Student: How does a nanobody grip a site where greasy methionines sit among charged and polar side chains? The target is the outer membrane protein assembly factor BamC from Kangiella koreensis.

Target: CSWFSAKDGTEDIDDRYMKSQQDLELQVPPNVKQIEVQDRYRVPEGVIITNRNAKGKALSLDPPQLLLVGGDGVREDSEQSHPTVWVRHQDTPFMNYVSRFMMQKNIPVISSTEKQISSDWISDEDEDIFSQYIGSYNLDGQRHKVTLEIIGQNANEVAVQARNTQSQRLVDDKWVTMNTSKTVASQFLNAFLGFYDTERTKEARERILEEGTINVSLGTNSQGQIALIAERDLIAIWEHLPSVLEDLNLSVSDRDQSAGIYYFNVKEPETGFWAWLWGNDETNAKVDMEPGDYQIHLAATTYGVSMTFKDEEGNLLDSNLVTKIYPEFAASFKSRGK

Starting nanobody: QVQLVESGGGLVQAGGSLRLSCAASGFTFSTYIMAWFRRAPGKEREFVAAISWSGHTIFYTDSVKGRFTISRDHAKNTVSLQMNSLRPEDTAVYYCAADSYDYYFNFPSRYDYWGQGTRVTVSA

Computed backbone of the complex, before any changes:
Amino acid sequence: CSWFSAKDGTEDIDDRYMKSQQDLELQVPPNVKQIEVQDRYRVPEGVIITNRNAKGKALSLDPPQLLLVGGDGVREDSEQSHPTVWVRHQDTPFMNYVSRFMMQKNIPVISSTEKQISSDWISDEDEDIFSQYIGSYNLDGQRHKVTLEIIGQNANEVAVQARNTQSQRLVDDKWVTMNTSKTVASQFLNAFLGFYDTERTKEARERILEEGTINVSLGTNSQGQIALIAERDLIAIWEHLPSVLEDLNLSVSDRDQSAGIYYFNVKEPETGFWAWLWGNDETNAKVDMEPGDYQIHLAATTYGVSMTFKDEEGNLLDSNLVTKIYPEFAASFKSRGK
Amino acid sequence: QVQLVESGGGLVQAGGSLRLSCAASGFTFSTYIMAWFRRAPGKEREFVAAISWSGHTIFYTDSVKGRFTISRDHAKNTVSLQMNSLRPEDTAVYYCAADSYDYYFNFPSRYDYWGQGTRVTVSA
Repeated sequence: CSWFSAKDGTEDIDDRYMKSQQDLELQVPPNVKQIEVQDRYRVPEGVIITNRNAKGKALSLDPPQLLLVGGDGVREDSEQSHPTVWVRHQDTPFMNYVSRFMMQKNIPVISSTEKQISSDWISDEDEDIFSQYIGSYNLDGQRHKVTLEIIGQNANEVAVQARNTQSQRLVDDKWVTMNTSKTVASQFLNAFLGFYDTERTKEARERILEEGTINVSLGTNSQGQIALIAERDLIAIWEHLPSVLEDLNLSVSDRDQSAGIYYFNVKEPETGFWAWLWGNDETNAKVDMEPGDYQIHLAATTYGVSMTFKDEEGNLLDSNLVTKIYPEFAASFKSRGK
Repeated sequence: QVQLVESGGGLVQAGGSLRLSCAASGFTFSTYIMAWFRRAPGKEREFVAAISWSGHTIFYTDSVKGRFTISRDHAKNTVSLQMNSLRPEDTAVYYCAADSYDYYFNFPSRYDYWGQGTRVTVSA
């Protein structure tokens, strides 16, 4: 084998995941990837493209613009003149996903910047897999240029807009300009969002398997409330949190991934001779909290993930209490690094 | 047995040109993404350019855009890198790499096969 693998740490986080994957035994963790991360479904939409005829004349009664990729952290921005969604994201430059999508779909690229990638002509003349995502929509005799652009960003979301910038149809062996289409742009955006969701799901699984040190500190969330701040991405913290709670003898009672919330229980302590005899005092909560039900709200921040603790009714826990439980949580997170 | 063999490296003065070539054998060339990476003295390996299996999708690192051109030839099973307007900071060992269907094209750990490298030195 003359495989040259000078590897070492060229280090994008995706690099580290691929290094782990080369050690196949590291990927034997359960073939069940905690499917609770199952993304929202790609729902076939209703009417797509009844006005796209071979003649190109109808401007018409447009079908609704359908942005179908449901899932955690995607919301439509209906105030934009072109199809636009806000997508939960942090860490890796978002445009890396757009570039990977273009490469995967073999889409020709005419320009690429930190905020925008524009295609050259896309048609079904070659084995263009773009038609695979809009395959029941006839592109015969048509070609389109599309652009994906970041038009806004905040601490944990990126606004992605698609535009169909040029469109042509074939008439008598000549390409003739036709009107551009929000439907084509929406279909393109939906294809990208499907790719993005699939990749984020795979990356969350790979990050859990790659086990790196997770540093946690006291701080504040974006609303100025006391929180624990983990120096990893949201997906990693979400996937590790059940194990952290278990380490502390706390029980996960429910979770809501779209809202970023874990619900957990602190049980009544067991004490006395019988608890000592059977070792049950070793199963008591390892944090100084009153028995009851609680919530942890996760949100992405510029430097990591904030974990905001709340009681059963959703009221913030006292800062003294959060400060008291912080060392045990930090220690448990740190041990998850391997 | 898979082999990637680079050629075309050498010494050149700043502003000059070189053309690197990578001959591929032992796999179905037409189904692989091909890329060039480089490692400068004392630095980590960095992405230079990648080209999709059909040749329709091409990406370059910013520092080489407009100066370098990647291409592939399915009849000859080769990928090439035309390097124009070379600068001293382009001095590095250049590696050809191949990856099947993995669109993490700018990450070296994602590539299945690598060449031995060819040295390019750009003198001031």

Tutor: It has to cover nonpolar surface while finding partners for the polar groups it buries. All structures and outcomes here come from computation rather than measurement. Numbering runs sequentially along each chain, not by an antibody scheme.

Student: What's the effect on binding of aspartate 102 to serine plus arginine 110 to tyrosine, in the binder's CDR3?

Tutor: Negative, as predicted against the start. Binder Asp102 has no steady contact, while Arg110 rests against target Met18. The variant has no reliable pose, and neither substitution can be blamed alone.

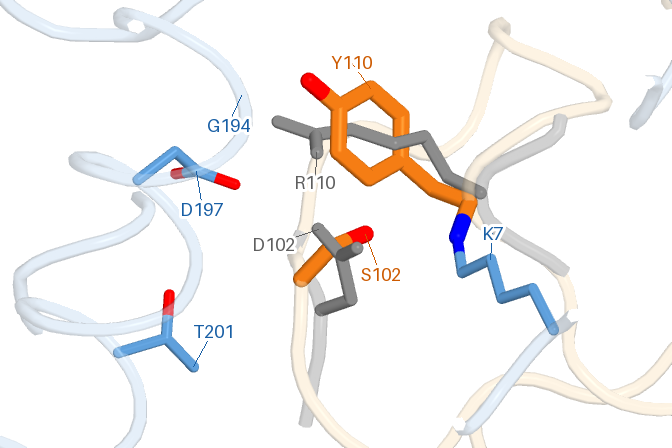
Aspartate 102 to serine and arginine 110 to tyrosine, with old side chains gray, new ones orange, and target Lys7, Asp197 and Thr201 blue. Only one of the repeated predictions is pictured each time, with dashes for its possible hydrogen bonds; the discussion ignores those that don't recur across predictions.

Student: Good or bad for binding: aspartate 102 to glycine with phenylalanine 107 to threonine?

Tutor: Good, by prediction, and this becomes the running best. Neither original CDR3 residue has a steady contact; Gly102 now grazes target Met103, while Thr107 finds no partner. The pose moves, but the contacts don't explain the gain or apportion the credit.

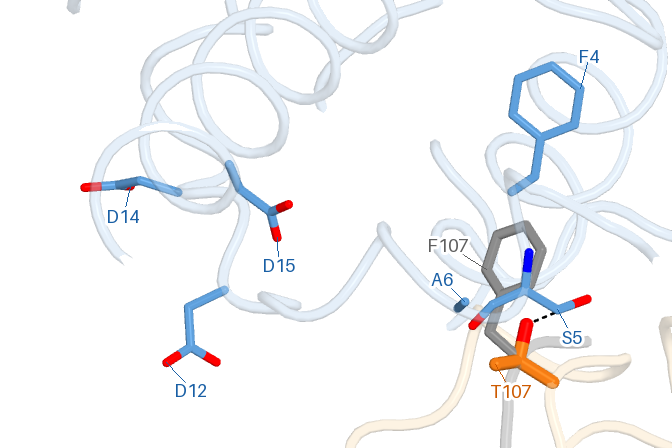
Phenylalanine 107 to threonine, with target Phe4, Ser5 and Asp12.

Student: True or false: the phenylalanine 59 to tryptophan variant binds less tightly than the running best.

Tutor: True, it is predicted to bind far less tightly. In CDR2, Phe59 nestles against target Ser99, Met102, Met103, Ser112 and Ile117. Tryptophan leaves the pose uncertain, perhaps because its larger ring overfills this mostly nonpolar patch.

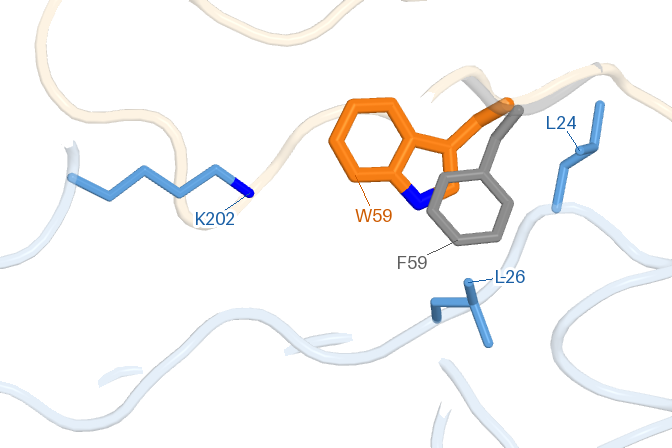
Phenylalanine 59 to tryptophan, with target Leu24, Leu26 and Lys202.

Student: Should I expect the binder's asparagine 106 to serine to boost binding?

Tutor: No, expect essentially no change, so the running best stands. This CDR3 asparagine only brushes target Asn96, and serine has no lasting contact, suggesting there is little to lose.

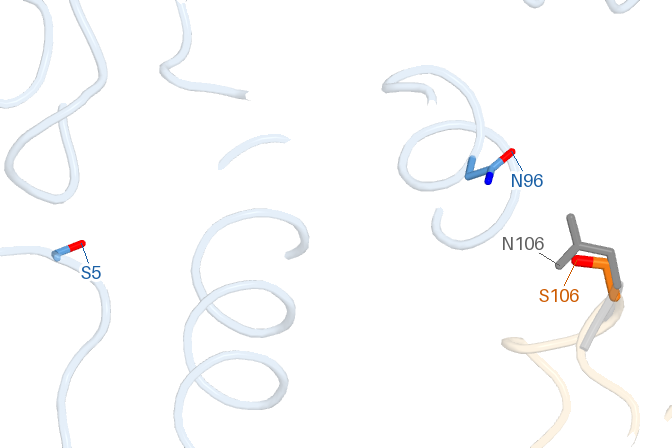
Asparagine 106 to serine, with target Ser5 and Asn96.

Student: How does serine 52 to glutamate look for binding?

Tutor: Poor; modelled binding deteriorates sharply. Ser52 in CDR2 hydrogen-bonds to the target's Asn106. Glutamate yields no dependable pose, and is probably too long, as well as charged, to replace that small hydroxyl.

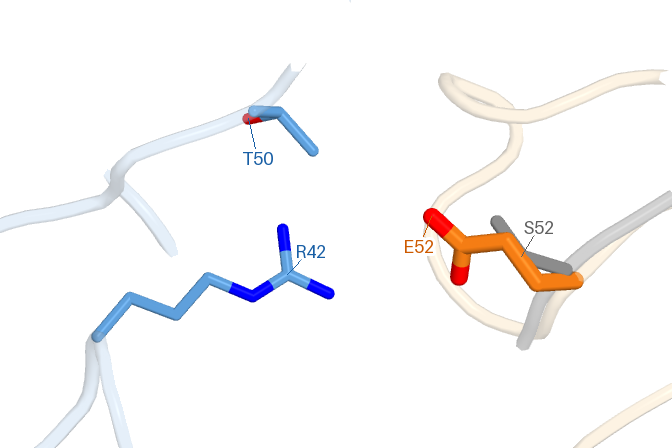
Serine 52 to glutamate, with target Arg42 and Thr50.

Student: What's the effect of isoleucine 51 to lysine?

Tutor: Negative, and strongly so in the prediction. Ile51 in CDR2 has no steady target contact, yet with lysine the binder cannot be placed reliably. A charge here may disturb the nanobody's own packing.

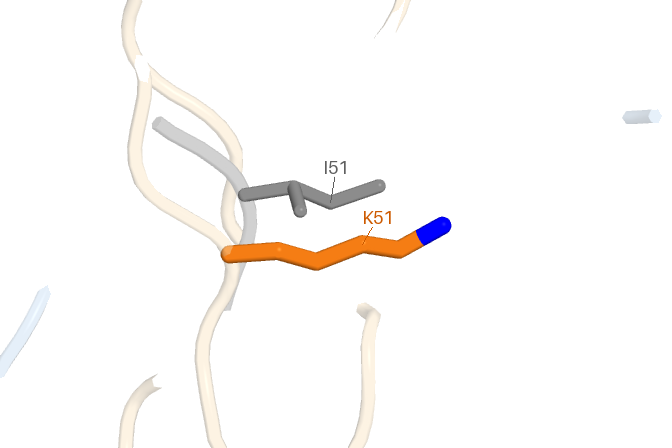
Isoleucine 51 to lysine, with no target residue near enough to draw.

Student: Good or bad for binding: tyrosine 103 to tryptophan?

Tutor: Bad, by a large computed margin. Tyr103 in CDR3 lies against target Arg100, Met103, Gln104, Phe195 and Glu199, hydrogen-bonding to the last. Tryptophan gives no trustworthy pose; its extra bulk or missing hydroxyl could be responsible.

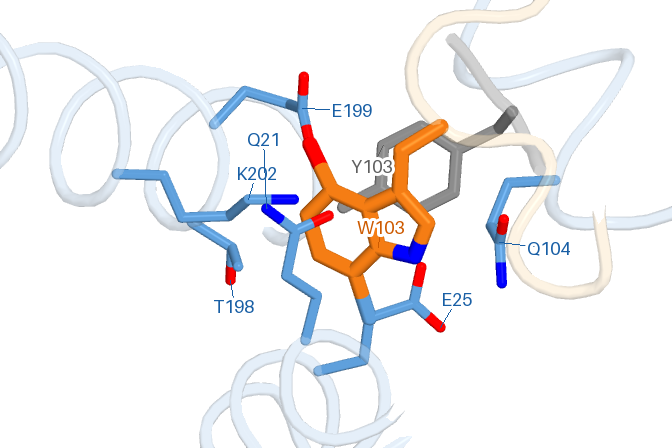
Tyrosine 103 to tryptophan, with target Gln104, Glu199 and Lys202.

Student: True or false: changing the binder's asparagine 106 to aspartate weakens binding relative to the running best.

Tutor: False; it is predicted to bind more tightly, and the substitution is carried forward. A glancing touch on target Asn96 gives way to a salt bridge with target Arg100, and binder Phe59 regains contact with target Val109 as the pose adjusts. Aspartate is nearly asparagine's shape, so its charge is the likely benefit.

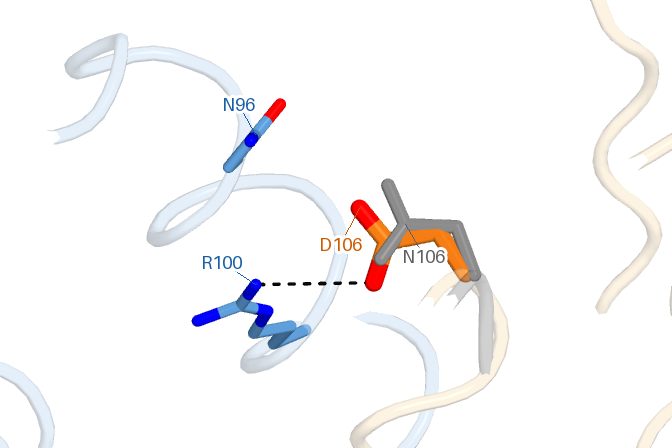
Asparagine 106 to aspartate, with target Asn96 and Arg100.

Student: Should I expect phenylalanine 59 to lysine to boost binding?

Tutor: No, expect a steep decline. The ring covers target Met102, Met103, Val109 and Ile117, whereas lysine produces no convincing pose. Burying a charge among those hydrophobic side chains is presumably costly.

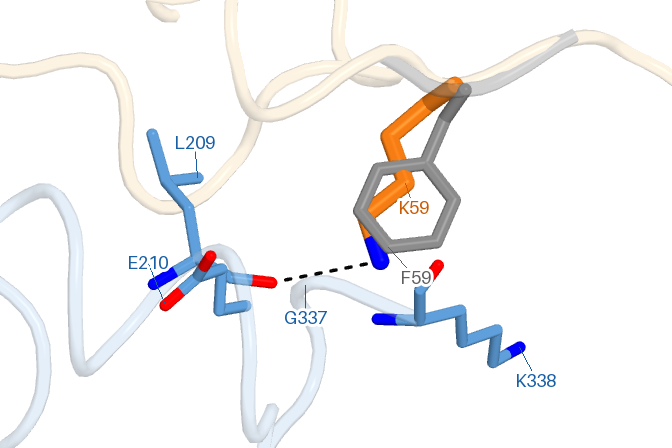
Phenylalanine 59 to lysine, with target Leu209, Glu210 and Lys338.

Student: How does aspartate 106 to threonine look?

Tutor: Poor; predicted binding falls greatly. The salt bridge to target Arg100 disappears, threonine finds no steady partner, and the pose shifts, taking binder Tyr103 off target Arg100, Met103 and Gln104. Lost charge may be only part of it, since threonine's branching could also reshape the loop.

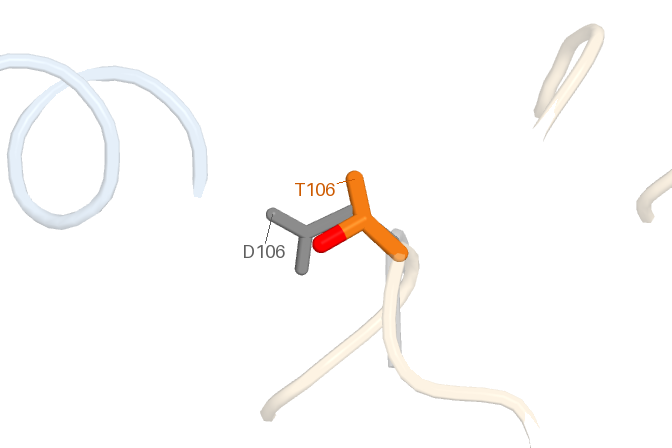
Aspartate 106 to threonine, with no target residue near enough to draw.

Student: What's the effect of phenylalanine 105 to valine?

Tutor: Negative, with a large predicted loss. Phe105 in CDR3 presses against Ser99, Arg100 and Met103 on a target helix. The valine variant's pose is unresolved; its short side chain probably cannot span that surface.

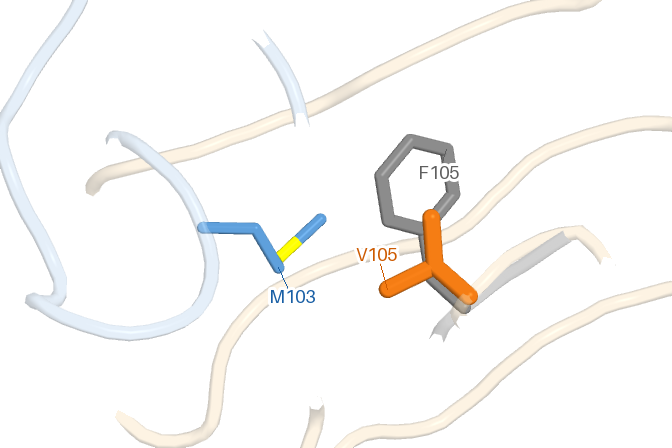
Phenylalanine 105 to valine, with target Met103.

Student: Good or bad for binding: histidine 56 to arginine?

Tutor: Good, in the prediction, making a new running best. His56 in CDR2 only skims target residues 106 to 109 and Asp128. Arginine lies along target Asn106 and Pro108, hydrogen-bonds to that asparagine's backbone and forms a salt bridge with Asp126. Its reach and charge seem to suit these loops. The pose also shifts: binder Tyr101 gains hydrogen bonds to target Gln104 and Glu199, while binder Tyr103 and Tyr104 lose theirs to Glu199.

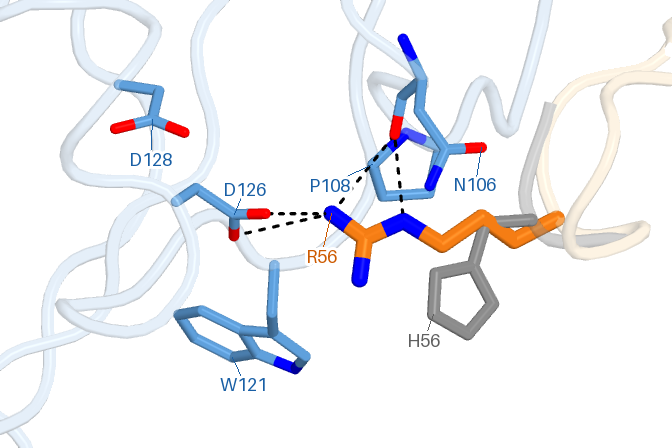
Histidine 56 to arginine, with target Asn106, Pro108 and Asp126.

Student: True or false: the glycine 102 to asparagine variant binds less tightly than the running best.

Tutor: True, its computed binding is weaker. Glycine lightly touches target Met103 and Gln104, asparagine only Met103. The binder moves, separating its Arg56 from target Asn106 and its Phe59 from target Met103. Glycine may allow a loop shape that larger residues hinder.

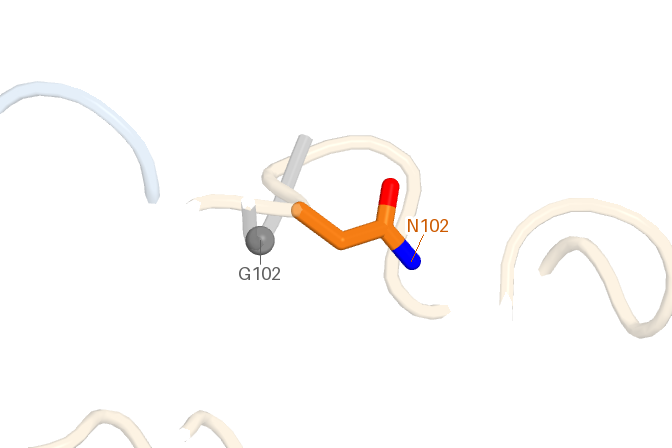
Glycine 102 to asparagine, with no target residue near enough to draw.

Student: Should I expect isoleucine 51 to leucine to boost binding?

Tutor: No, expect a decline. Both residues merely graze target Met103, but the pose changes, and binder Arg56 and Tyr101 lose their hydrogen bonds to target Asn106 and Gln104, respectively. Together with the lysine variant, this suggests that isoleucine's shape helps support CDR2.

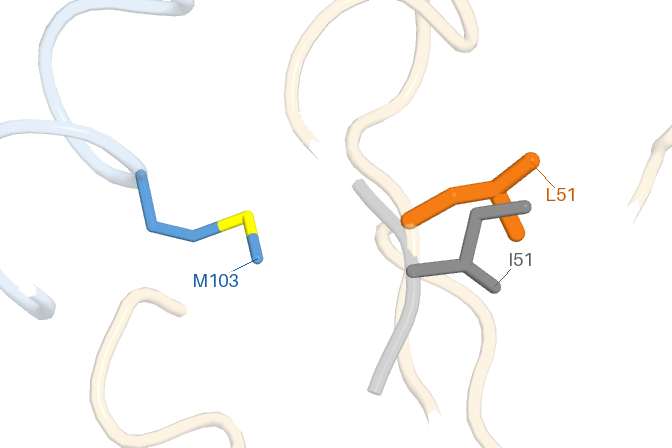
Isoleucine 51 to leucine, with target Met103.

Student: Which design is best overall?

Tutor: The one combining Arg56, Gly102, Asp106 and Thr107. Its predicted binding is far better than the start's, and its interface is modelled with confidence.

Final nanobody: QVQLVESGGGLVQAGGSLRLSCAASGFTFSTYIMAWFRRAPGKEREFVAAISWSGRTIFYTDSVKGRFTISRDHAKNTVSLQMNSLRPEDTAVYYCAADSYGYYFDTPSRYDYWGQGTRVTVSA

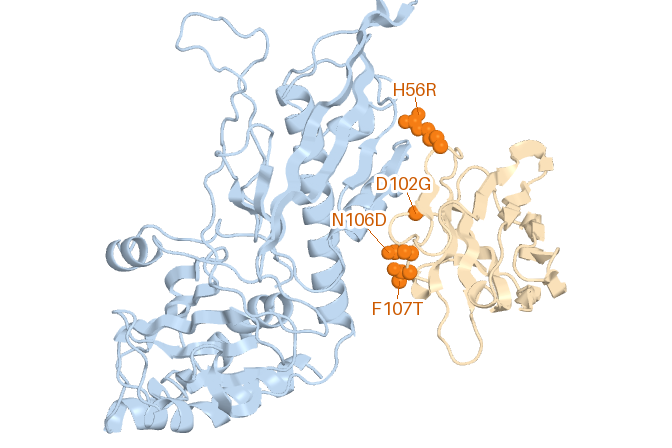
The final complex, with the target pale blue, the binder pale orange and side chains that differ from the start as orange spheres.

Student: So what does this target want from a binder?

Tutor: The predictions favor well-fitted aromatic rings around the helix bearing target Met103: phenylalanine at binder positions 59 and 105, and tyrosine at 103. Beside them, they favor complementary charges, binder Asp106 for target Arg100 and binder Arg56 for target Asp126, plus a small hydrogen-bonding serine at 52. They also prefer the binder's Ile51 and Gly102, probably for loop shape. Binder Thr107 ends up hydrogen-bonded to target Arg100, though its contribution is never isolated. In the binder, the predictions argue against tryptophan at 59 or 103, lysine at 51 or 59, glutamate at 52, valine at 105 and threonine at 106.